The binder covers a mixed surface on a ricin B lectin domain-containing protein from Rhizoctonia solani. A short, hydrophobic target helix forms one part of this surface, and strands and loops bearing aromatic and charged side chains form the rest. The binder is a 69-residue minibinder with two helices. All structures and binding outcomes described here are computed predictions, with no measurements behind them.

Target sequence: MPSSQGRILHSTNIIDISSLLELNMPIIPGKYRIKNAMAWTTFDEATDGTHIIHGWQQTNQPNQHWLVKRVGDAYQLKNLASGLYACVDGAYNSSKLHGSNKPCTWCLMQEPDGSVYITFTGTNFVVDLDMGNVANGTTIHLWEKSGATQQRWYFEQLY

Starting binder sequence: VEYTKAAREFLRDLERLGRSFAAQRVAISDDPRFQGSQGSLEAQRKAQQALNKDYLRQVKELKEKLRAQ

Folding the sequences together gives this model.
């Protein structure tokens, strides 16, 4: 009985439910603390003049706070202590993240559990906490996307 | 892009659920009981992991509700 199937048709277009279930929700621009999904340590820019970006326990200091800015369909991540942008020198495994005056752009791909892959725009390399290690100073680098938990990050909006 | 009523309700419900869990996640991160020691970090990880499992369960429920329509 087709009439009893309950399907409602609009006079224009019908959105495929399967496609809707796969929609990637955008990250709202603003101020964030960024936490690793495995280690639960932060995306931290060192304050010792090196501007190395590494894993570090939450300190509530501005070097762990990031202004997430939208640029087209991508994003920039600006450190609120240094004013530098999260960037890499190239797209390869173990390419280390650091603060830079010249911004990189990042695709922020939100997963169903609310965690985010931080993908170097135009590549299959994502921001990865080395082995998901909880230790302060743990390397954060690019790695080919593997689905490992240490490659996902929670964006905690601050005010 | 035009959405059916069911699709708009799903998107609204998903957004509301996401905001609620994002706020709960931050509340755990800012709870002084989880600050400082390595043991406090592990306790935070466990609390956040439990929260995330509950979030996934509720997202799954919203998706099943949409599929039933």
């Amino acid at each position: 009985m087709p009439s009893s199937q309950g399907r409602i048709l609009h006079s224009t277009n019908i959105i495929d439910i399967s496609s809707l279930l796969e929609l990637n929700m955008p990250i709202i621009p603003g101020k964030y603390r960024i936490k690793n999904a495995m280690a639960w340590t932060t995306f931290d820019e060192a304050t010792d003049g090196t501007h190395i970006i590494h894993g570090w326990q939450q300190t509530n200091q501005p070097n762990q706070h990031w202004l997430v800015k939208r640029v087209g369909d991508a994003y920039q991540l600006k450190n609120l202590a240094s004013g530098l942008y999260a960037c890499v020198d190239g797209a390869y495994n173990s390419s280390k993240l650091h603060g830079s005056n010249k911004p990189c752009t990042w695709c922020l791909m939100q997963e169903p559990d609310g965690s985010v892959y931080i993908t170097f725009t135009g590549t299959n390399f994502v921001v990865d906490l080395d082995m998901g290690n909880v230790a302060n100073g743990t390397t954060i680098h690019l790695w080919e996307k593997s689905g490992a938990t240490q490659q996902r990050w929670y964006f905690e909006q601050l005010y | 892009v035009e959405y059916t009523k069911a699709a708009r309700e799903f998107l609204r419900d998903l957004e509301r659920l996401g905001r609620s869990f994002a706020a709960q996640r931050v509340a755990i991160s800012d709870d002084p009981r989880f600050q400082g020691s390595q043991g406090s970090l592990e306790a935070q990880r466990k609390a956040q992991q439990a929260l995330n499992k509950d979030y996934l369960r509720q997202v799954k429920e919203l998706k099943e509700k949409l599929r039933a329509q």

In the starting design, binder Tyr3, Phe10 and Leu11 gather around target Leu20, while binder Lys63 and Leu66 meet target Leu21 and Ile17. Target Trp40 is surrounded by binder Arg25, Leu41, Arg45 and Gln48. Nearby, binder Ser29, Asp30, Gln44 and Asn52 make polar contacts with target Arg33, Lys35, Gln58, Tyr154 and Glu156. Every substitution is in the binder, and each mutant is built from and compared with the running best, initially the starting design.

The first mutant combines Tyr3 to Leu, Arg19 to Gln and Asp31 to Glu. Of the old residues, only Tyr3 has a steady partner, target Leu20. Modelled in complex with the target, the mutant seems about the same as a binder and is not kept. Leu3 merely grazes target Asn13, and Gln19 and Glu31 make no lasting contact, suggesting that the tyrosine contributes little.

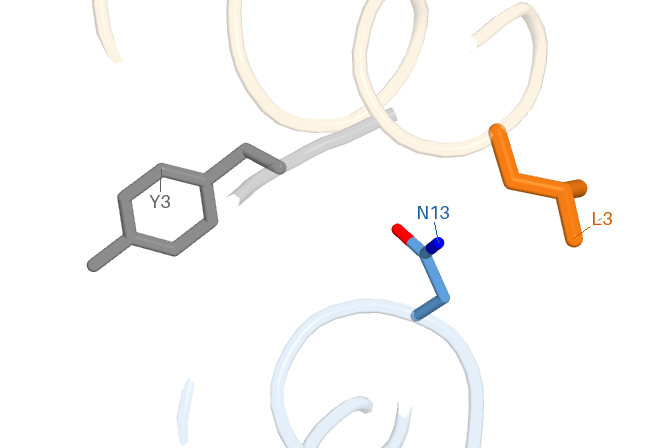
Tyr3 to Leu near target Asn13, with the old binder laid onto the new pose, the old side chain gray, the new one orange and the target residue blue. The close-ups each come from a single predicted structure, whose polar contacts are dashed; the description keeps to bonds found in a majority of the models.

Asp30 to Arg, Arg45 to Tyr and Lys63 to Arg come next. Asp30 forms a salt bridge with target Arg33, and Lys63 rests on target Leu21. Arg45 hydrogen-bonds to the backbone of target Met38 and lies against target Ala39 and Trp40. Predicted binding trails far behind that of the running best. The binder adopts a different pose: Arg30 meets target Tyr159, Tyr45 moves to target Met25, Gln110, Pro112 and Gly114, and Arg63 skims target Ile14 and Ile15. Reversing the charge opposite target Arg33 plausibly helps dislodge it.

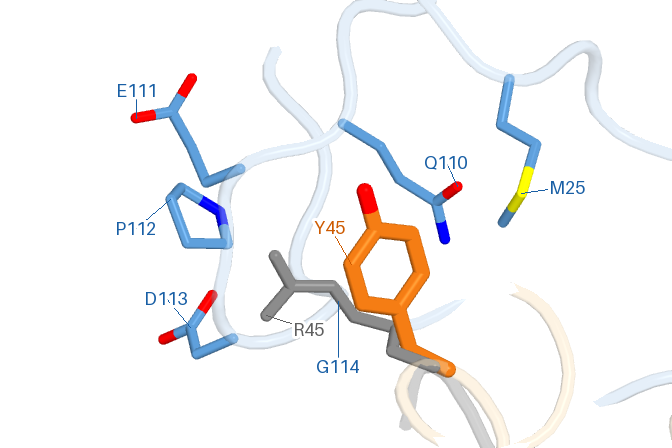
Arg45 to Tyr among target Met25, Gln110, Pro112 and Gly114, with the old binder laid onto the new pose.

Arg25 to Tyr and Gln48 to Arg replace residues lying against target Trp40, with Arg25 also reaching target Tyr154. The computed effect on binding is strongly unfavorable. No reliable pose emerges, so new contacts cannot be assigned, although a disturbed fit around the tryptophan is a reasonable guess.

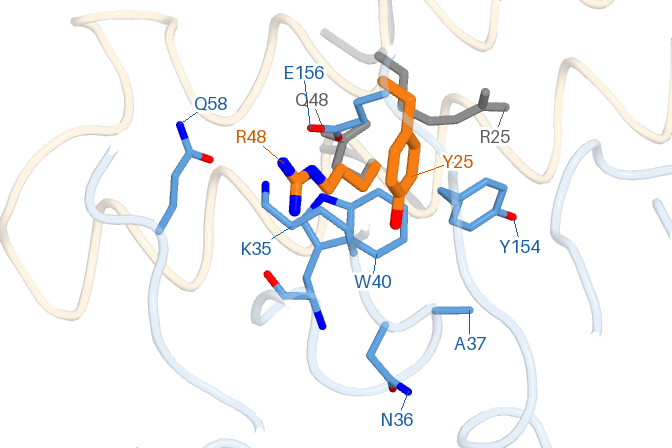
Arg25 to Tyr and Gln48 to Arg, laid onto the earlier pose beside target Lys35, Trp40, Tyr154 and Glu156.

Leu14 to His, Phe21 to Tyr and Tyr55 to Phe are made together. Leu14 and Phe21, in the first helix, lack steady partners, whereas Tyr55, in the second, sits against target Asp113. The substitutions leave a stronger predicted binder, which becomes the running best. Phe55 keeps that contact without the hydroxyl, His14 brushes target Pro112, and Tyr21 has no steady contact. These small differences do not explain the gain.

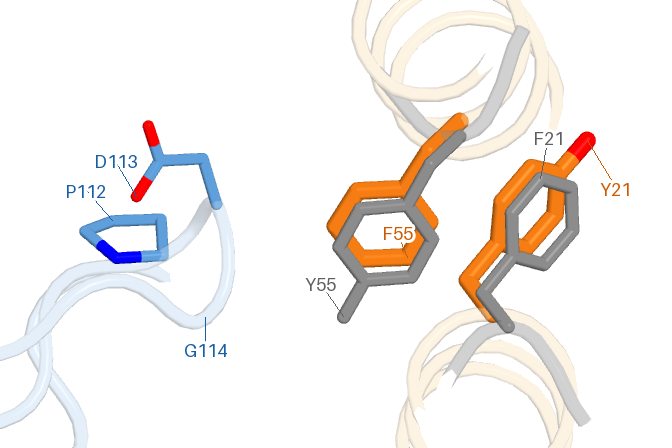
Tyr55 to Phe and Phe21 to Tyr beside target Pro112, Asp113 and Gly114.

Gln48 to Glu and Lys63 to Glu place acids in the second helix, where Gln48 touches target Trp40 and Lys63 touches target Ile17 and Leu21. The predicted verdict is a loss. In a shifted pose, Glu48 forms a salt bridge with target Lys35 but lies close to target Glu156, and Glu63 scarcely reaches target Leu21. Repulsion between the carboxylates and poorer packing may outweigh the added ion pairing.

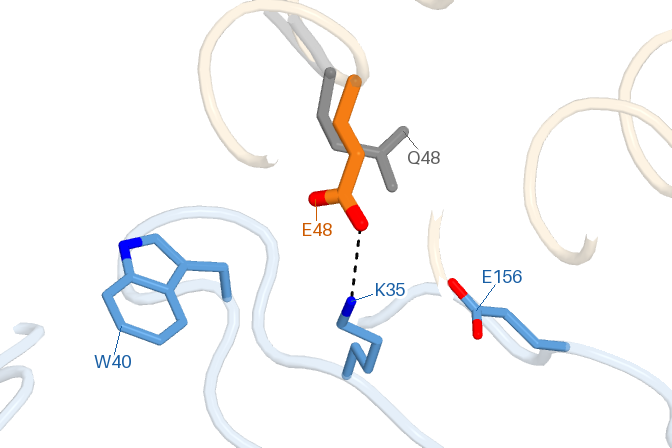
Gln48 to Glu with target Lys35, Trp40 and Glu156.

The next mutant carries Val1 to Asn, Leu56 to Phe and Leu66 to Met. Val1 has no regular partner, Leu56 contacts target Asp113, and Leu66 contacts target Ile17. In the modelled complex it appears to be a weaker binder. Met66 reaches target Ile17 and Leu20, but neither Asn1 nor Phe56 engages. Binder Leu41 leaves target Trp40, and binder Arg45 and Asn52 lose hydrogen bonds. These losses may outweigh a new bond from binder Tyr21 to target Tyr154.

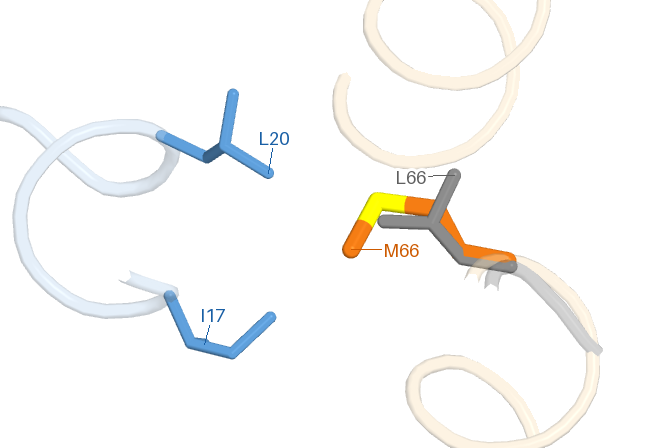
Leu66 to Met beside target Ile17 and Leu20, with the old binder superposed on the new pose.

Gly18 to Phe and Lys53 to Ala change one position in each helix, neither in steady contact with the target. Predicted binding surpasses that of the running best, and both substitutions are carried forward. Phe18 settles against target Met25 and Gly114, while Ala53 stays clear. The ring probably covers surface that glycine leaves open, and replacing glycine may steady the helix, although neither substitution is tested alone.

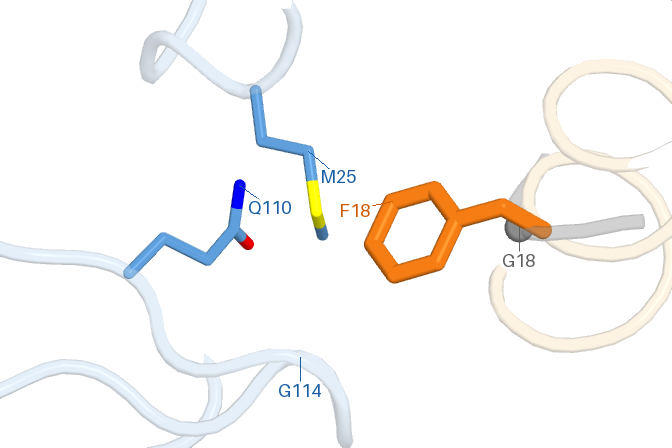
Gly18 to Phe with target Met25, Gln110 and Gly114.

Glu2 to Met, Val26 to His and Gln48 to Phe follow. Glu2 grazes target Leu9, Val26 rests on target Glu156, and Gln48 lies against target Trp40. The predicted effect is highly unfavorable. The binder cannot be placed with confidence, perhaps because the rings at positions 26 and 48 fit poorly against the target strands.

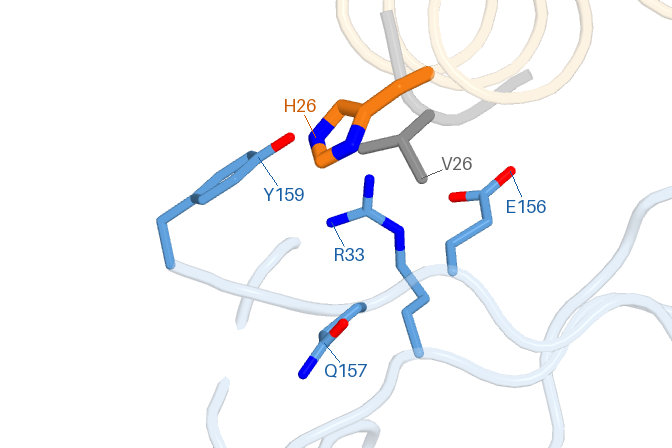
Val26 to His near target Arg33, Glu156, Gln157 and Tyr159.

Val26 to Ile is paired with Ser40 to Gly. Val26 contacts target Glu156, and Ser40 sits in a binder loop without a steady partner. The pair leaves a weaker binder in the prediction. Ile26 keeps the same partner and Gly40 gains none, so the contacts offer no explanation. Extra bulk or a looser loop could be responsible.

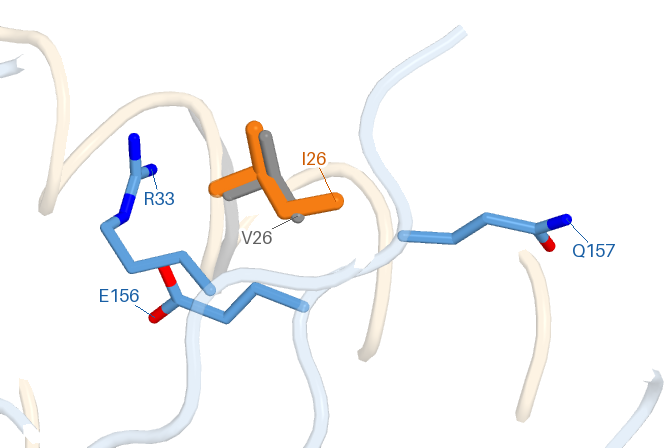
Val26 to Ile near target Arg33, Glu156 and Gln157.

Leu41 to Tyr and Gln44 to Glu alter the start of the second helix. Leu41 lies against target Trp40 and Val134, and Gln44 hydrogen-bonds to target Lys35. The computed verdict is a loss. Yet Tyr41 retains those partners and bonds to the backbone of target Ala39, while Glu44 forms a salt bridge with target Lys35 and touches target Trp40. The richer contacts do not account for the result; stripping water from the new polar groups may cost more than they return.

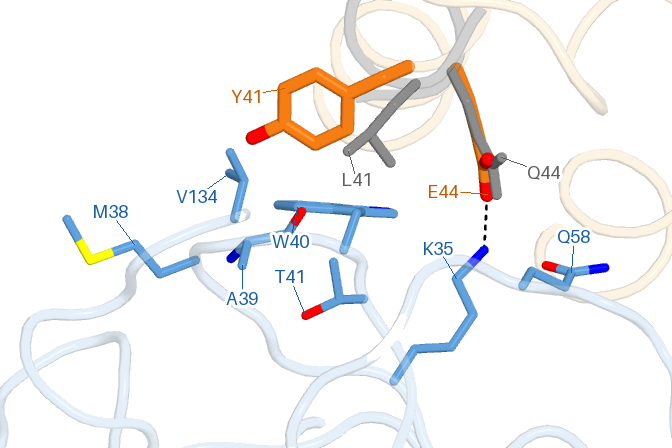
Leu41 to Tyr and Gln44 to Glu among target Lys35, Ala39, Trp40 and Val134.

Another mutant combines Tyr3 to Phe, Phe10 to Tyr and Arg25 to Leu. Tyr3 touches target Leu9 and Leu20, Phe10 covers target Ile17, Leu20 and Leu21, and Arg25 lies along target Tyr154 and Glu156. Modelled with the target, it seems to bind more weakly. The pose shifts, putting Phe3 on target Ile15, Tyr10 on target Leu20 and Leu21, and Leu25 on target Trp40. Binder Leu41 loses that tryptophan, and binder Tyr21 loses its hydrogen bond to the backbone of target Asp113. New bonds elsewhere apparently fail to compensate.

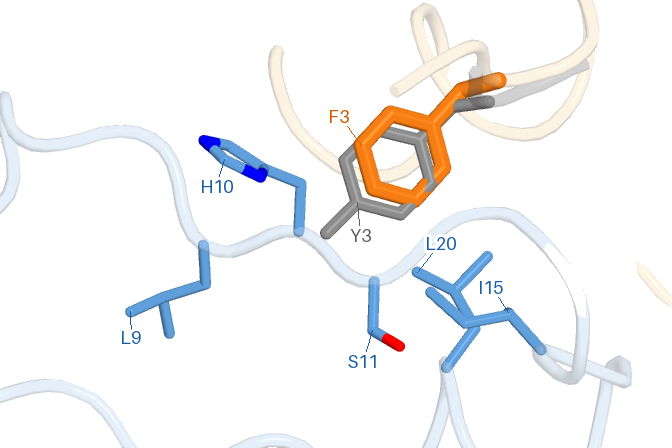
Tyr3 to Phe near target Leu9, Ile15 and Leu20, with the old binder laid onto the new pose.

Glu2 to Asn, Phe18 to Ile and Phe55 to Glu are introduced together. Glu2 brushes target Leu9, Phe18 covers target Met25 and Gly114, and Phe55 rests on target Asp113. Computed binding falls far short of the running best. In a shifted pose, Ile18 only skims target Ile28, Asn2 and Glu55 lack steady partners, and binder Tyr21 and Arg25 lose contacts. Removing both rings probably weakens packing, and target Asp113 may repel the new glutamate.

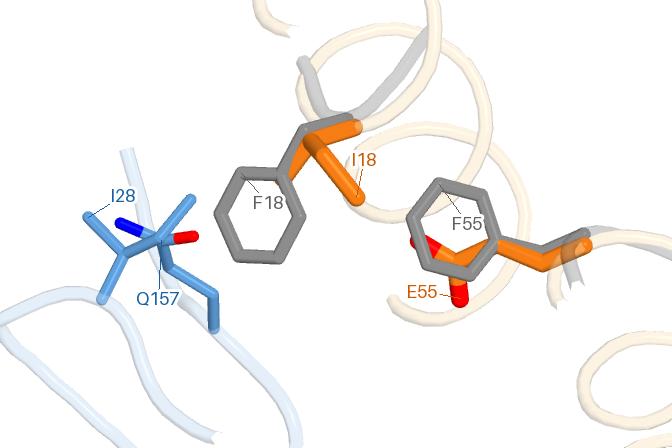
Phe18 to Ile and Phe55 to Glu with target Ile28 and Gln157, the old binder superposed on the new pose.

Ala7 to Gln, Val59 to Leu and Leu66 to Tyr come next. Ala7 lightly touches target Leu20, Val59 has no lasting contact, and Leu66 meets target Ile17. The predicted effect is favorable, and this mutant becomes the running best. Gln7 hydrogen-bonds to the backbone of target Ile15 and lies against target Leu20. Leu59 grazes target Pro112, Tyr66 has no steady partner, and binder Tyr21 now also leans on target Asp113. The reach and amide group of glutamine offer a plausible reason, but its share is not isolated.

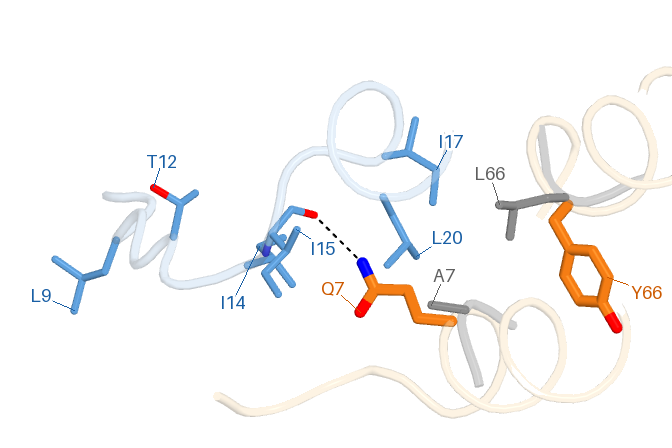
Ala7 to Gln and Leu66 to Tyr near target Ile15, Ile17 and Leu20.

Glu15 to Ala and Lys63 to Ile remove charges from a position without a steady partner and from one touching target Leu21, respectively. The predicted verdict is neutral, and the running best stands. Ala15 brushes target Asn24, Ile63 disengages, and binder Tyr3 and Leu11 pick up target Leu23. Either the lysine contact matters little or gains and losses cancel.

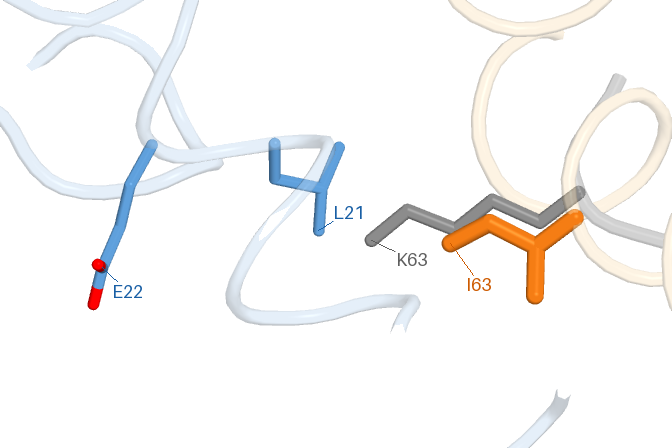
Lys63 to Ile beside target Leu21 and Glu22.

Tyr3 to Leu recurs, now with Glu42 to Ala. Tyr3 lies against target Ile15 and Leu20, and Glu42 makes no regular contact. As modelled, the mutant seems no different as a binder and is not carried forward. Neither new residue engages the target, again suggesting that the ring at position 3 is dispensable.

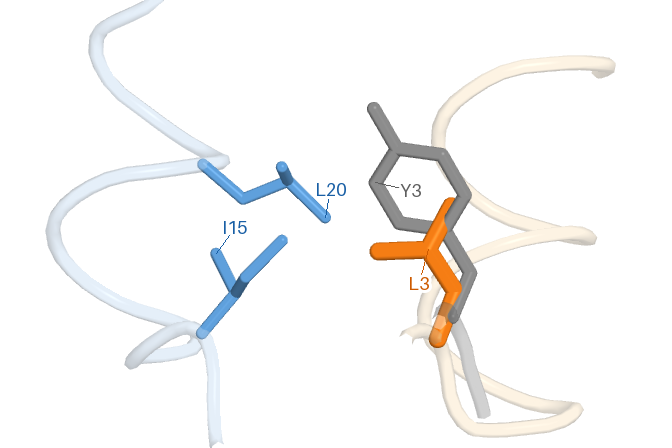
Tyr3 to Leu beside target Ile15 and Leu20.

His14 to Val, Val26 to His and Gln48 to Val replace residues that contact target Met25, Glu156 and Trp40, respectively. Predicted binding lags far behind that of the running best. No dependable pose is found. The result echoes the earlier joint change at positions 26 and 48, and the smaller valine suggests that excess bulk at 48 is not the whole explanation.

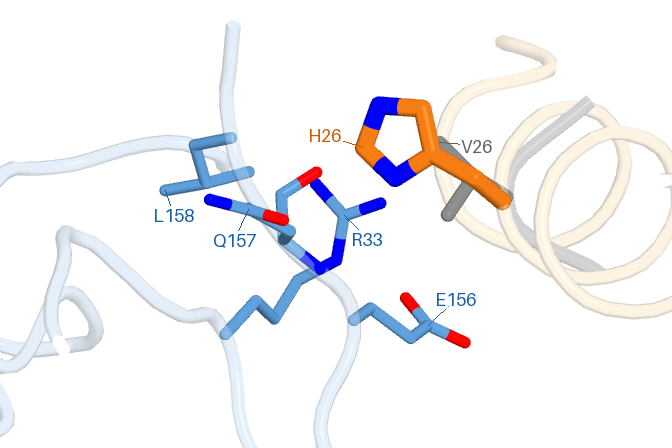
Val26 to His, laid onto the earlier pose near target Arg33, Glu156, Gln157 and Leu158.

Phe10 to Asn, Arg25 to His and Gln48 to Asn each shorten a side chain. Phe10 covers target Leu20 and Leu21, Arg25 spans target Trp40, Tyr154 and Glu156, and Gln48 adjoins the same tryptophan. The computed effect is severely unfavorable. The binder's placement is too uncertain to yield contacts. Shorter residues may not reach target Trp40, and asparagine is probably a poor match for leucines.

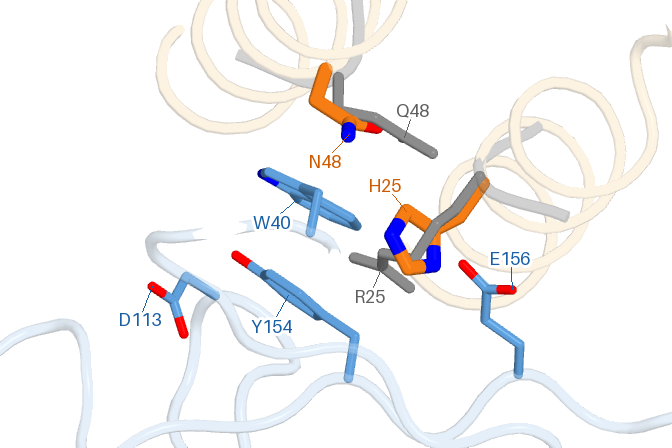
Arg25 to His and Gln48 to Asn, laid onto the earlier pose with target Trp40, Asp113, Tyr154 and Glu156.

Tyr21 to His, Ser29 to Thr and Arg67 to Lys form the next mutant. Tyr21 rests on target Asp113 and bonds to its backbone. Ser29 hydrogen-bonds to target Lys35 and Glu156 and makes a backbone bond with target Gln58, while Arg67 skims target Ile17 and Leu21. The substitutions leave a much weaker predicted binder, with no trustworthy pose. Threonine's methyl group may crowd the polar network, or histidine may fall short of target Asp113.

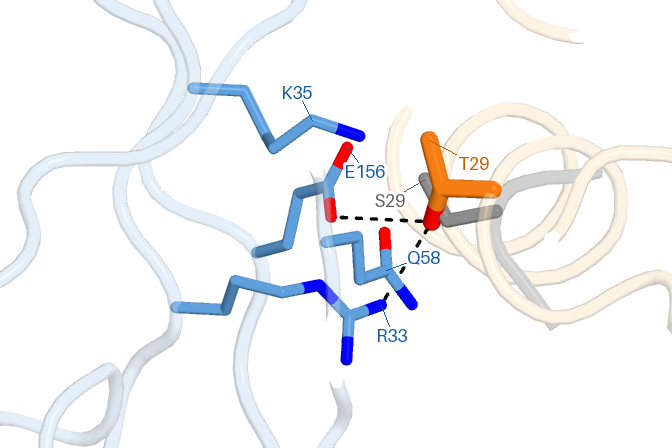
Ser29 to Thr among target Arg33, Lys35, Gln58 and Glu156.

Val26 to His, Gln48 to Gly and Lys63 to Ala replace residues touching target Glu156, Trp40 and Leu21, respectively. They leave a binder expected to be far weaker. His26 bonds to the backbone of target Gln157, Gly48 hardly reaches target Trp40, and Ala63 grazes target Ile17. Binder Tyr21 also loses target Asp113. Lost packing and a helix loosened by glycine may outweigh the new contacts, including a salt bridge from binder Arg25 to target Glu156.

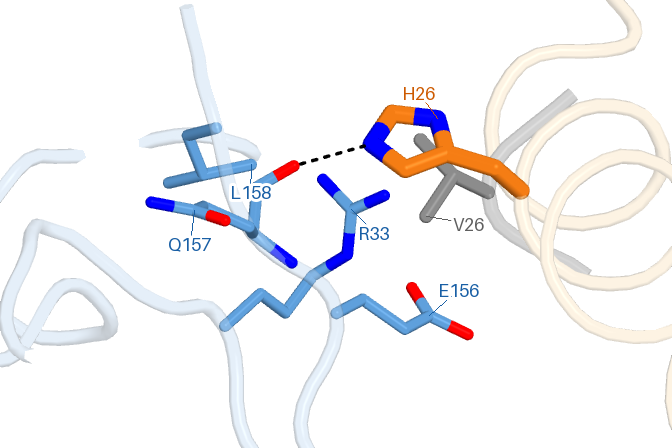
Val26 to His with target Arg33, Glu156, Gln157 and Leu158.

The overall best design carries Ala7 to Gln, Leu14 to His, Gly18 to Phe, Phe21 to Tyr, Lys53 to Ala, Tyr55 to Phe, Val59 to Leu and Leu66 to Tyr. It is predicted to bind far better than the starting design, through a confidently modelled interface.

Final binder sequence: VEYTKAQREFLRDHERLFRSYAAQRVAISDDPRFQGSQGSLEAQRKAQQALNADFLRQLKELKEKYRAQ

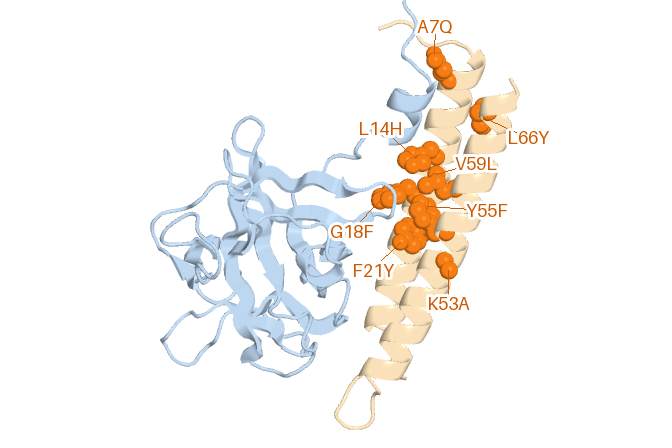
The whole final complex, with the target pale blue, the binder pale orange and side chains that differ from the start as orange spheres.

The predictions favor a binder that preserves its fit on the target strands. Binder Arg25, Leu41, Arg45 and Gln48 supply long or hydrophobic side chains around target Trp40, and compact Val26 and Ser29 face target Glu156. Acidic Asp30 pairs with target Arg33, while the neutral amides Gln44 and Asn52 bond to target Lys35 and Tyr154. Beyond this core, the favored design places Phe18 and His14 on target Met25, and Tyr21, Phe55 and Leu56 around target Asp113. Hydrophobic Phe10 and Leu11 cover target Leu20, and Gln7 reaches the nearby target backbone.

The predictions disfavor mutants with larger residues at binder position 26, a positive charge at 30, acids at 44, 48 or 55, or any tested replacement of Phe10, Arg25 or Gln48. Because substitutions always come in groups, these assignments remain inferences. Binder positions 3, 63 and 66 tolerate at least some change. Overall, the predicted gains accompany changes at lightly engaged positions that leave the contacts around target Trp40 and Lys35 largely intact, whereas a new salt bridge or hydrogen bond within that core does not ensure improvement.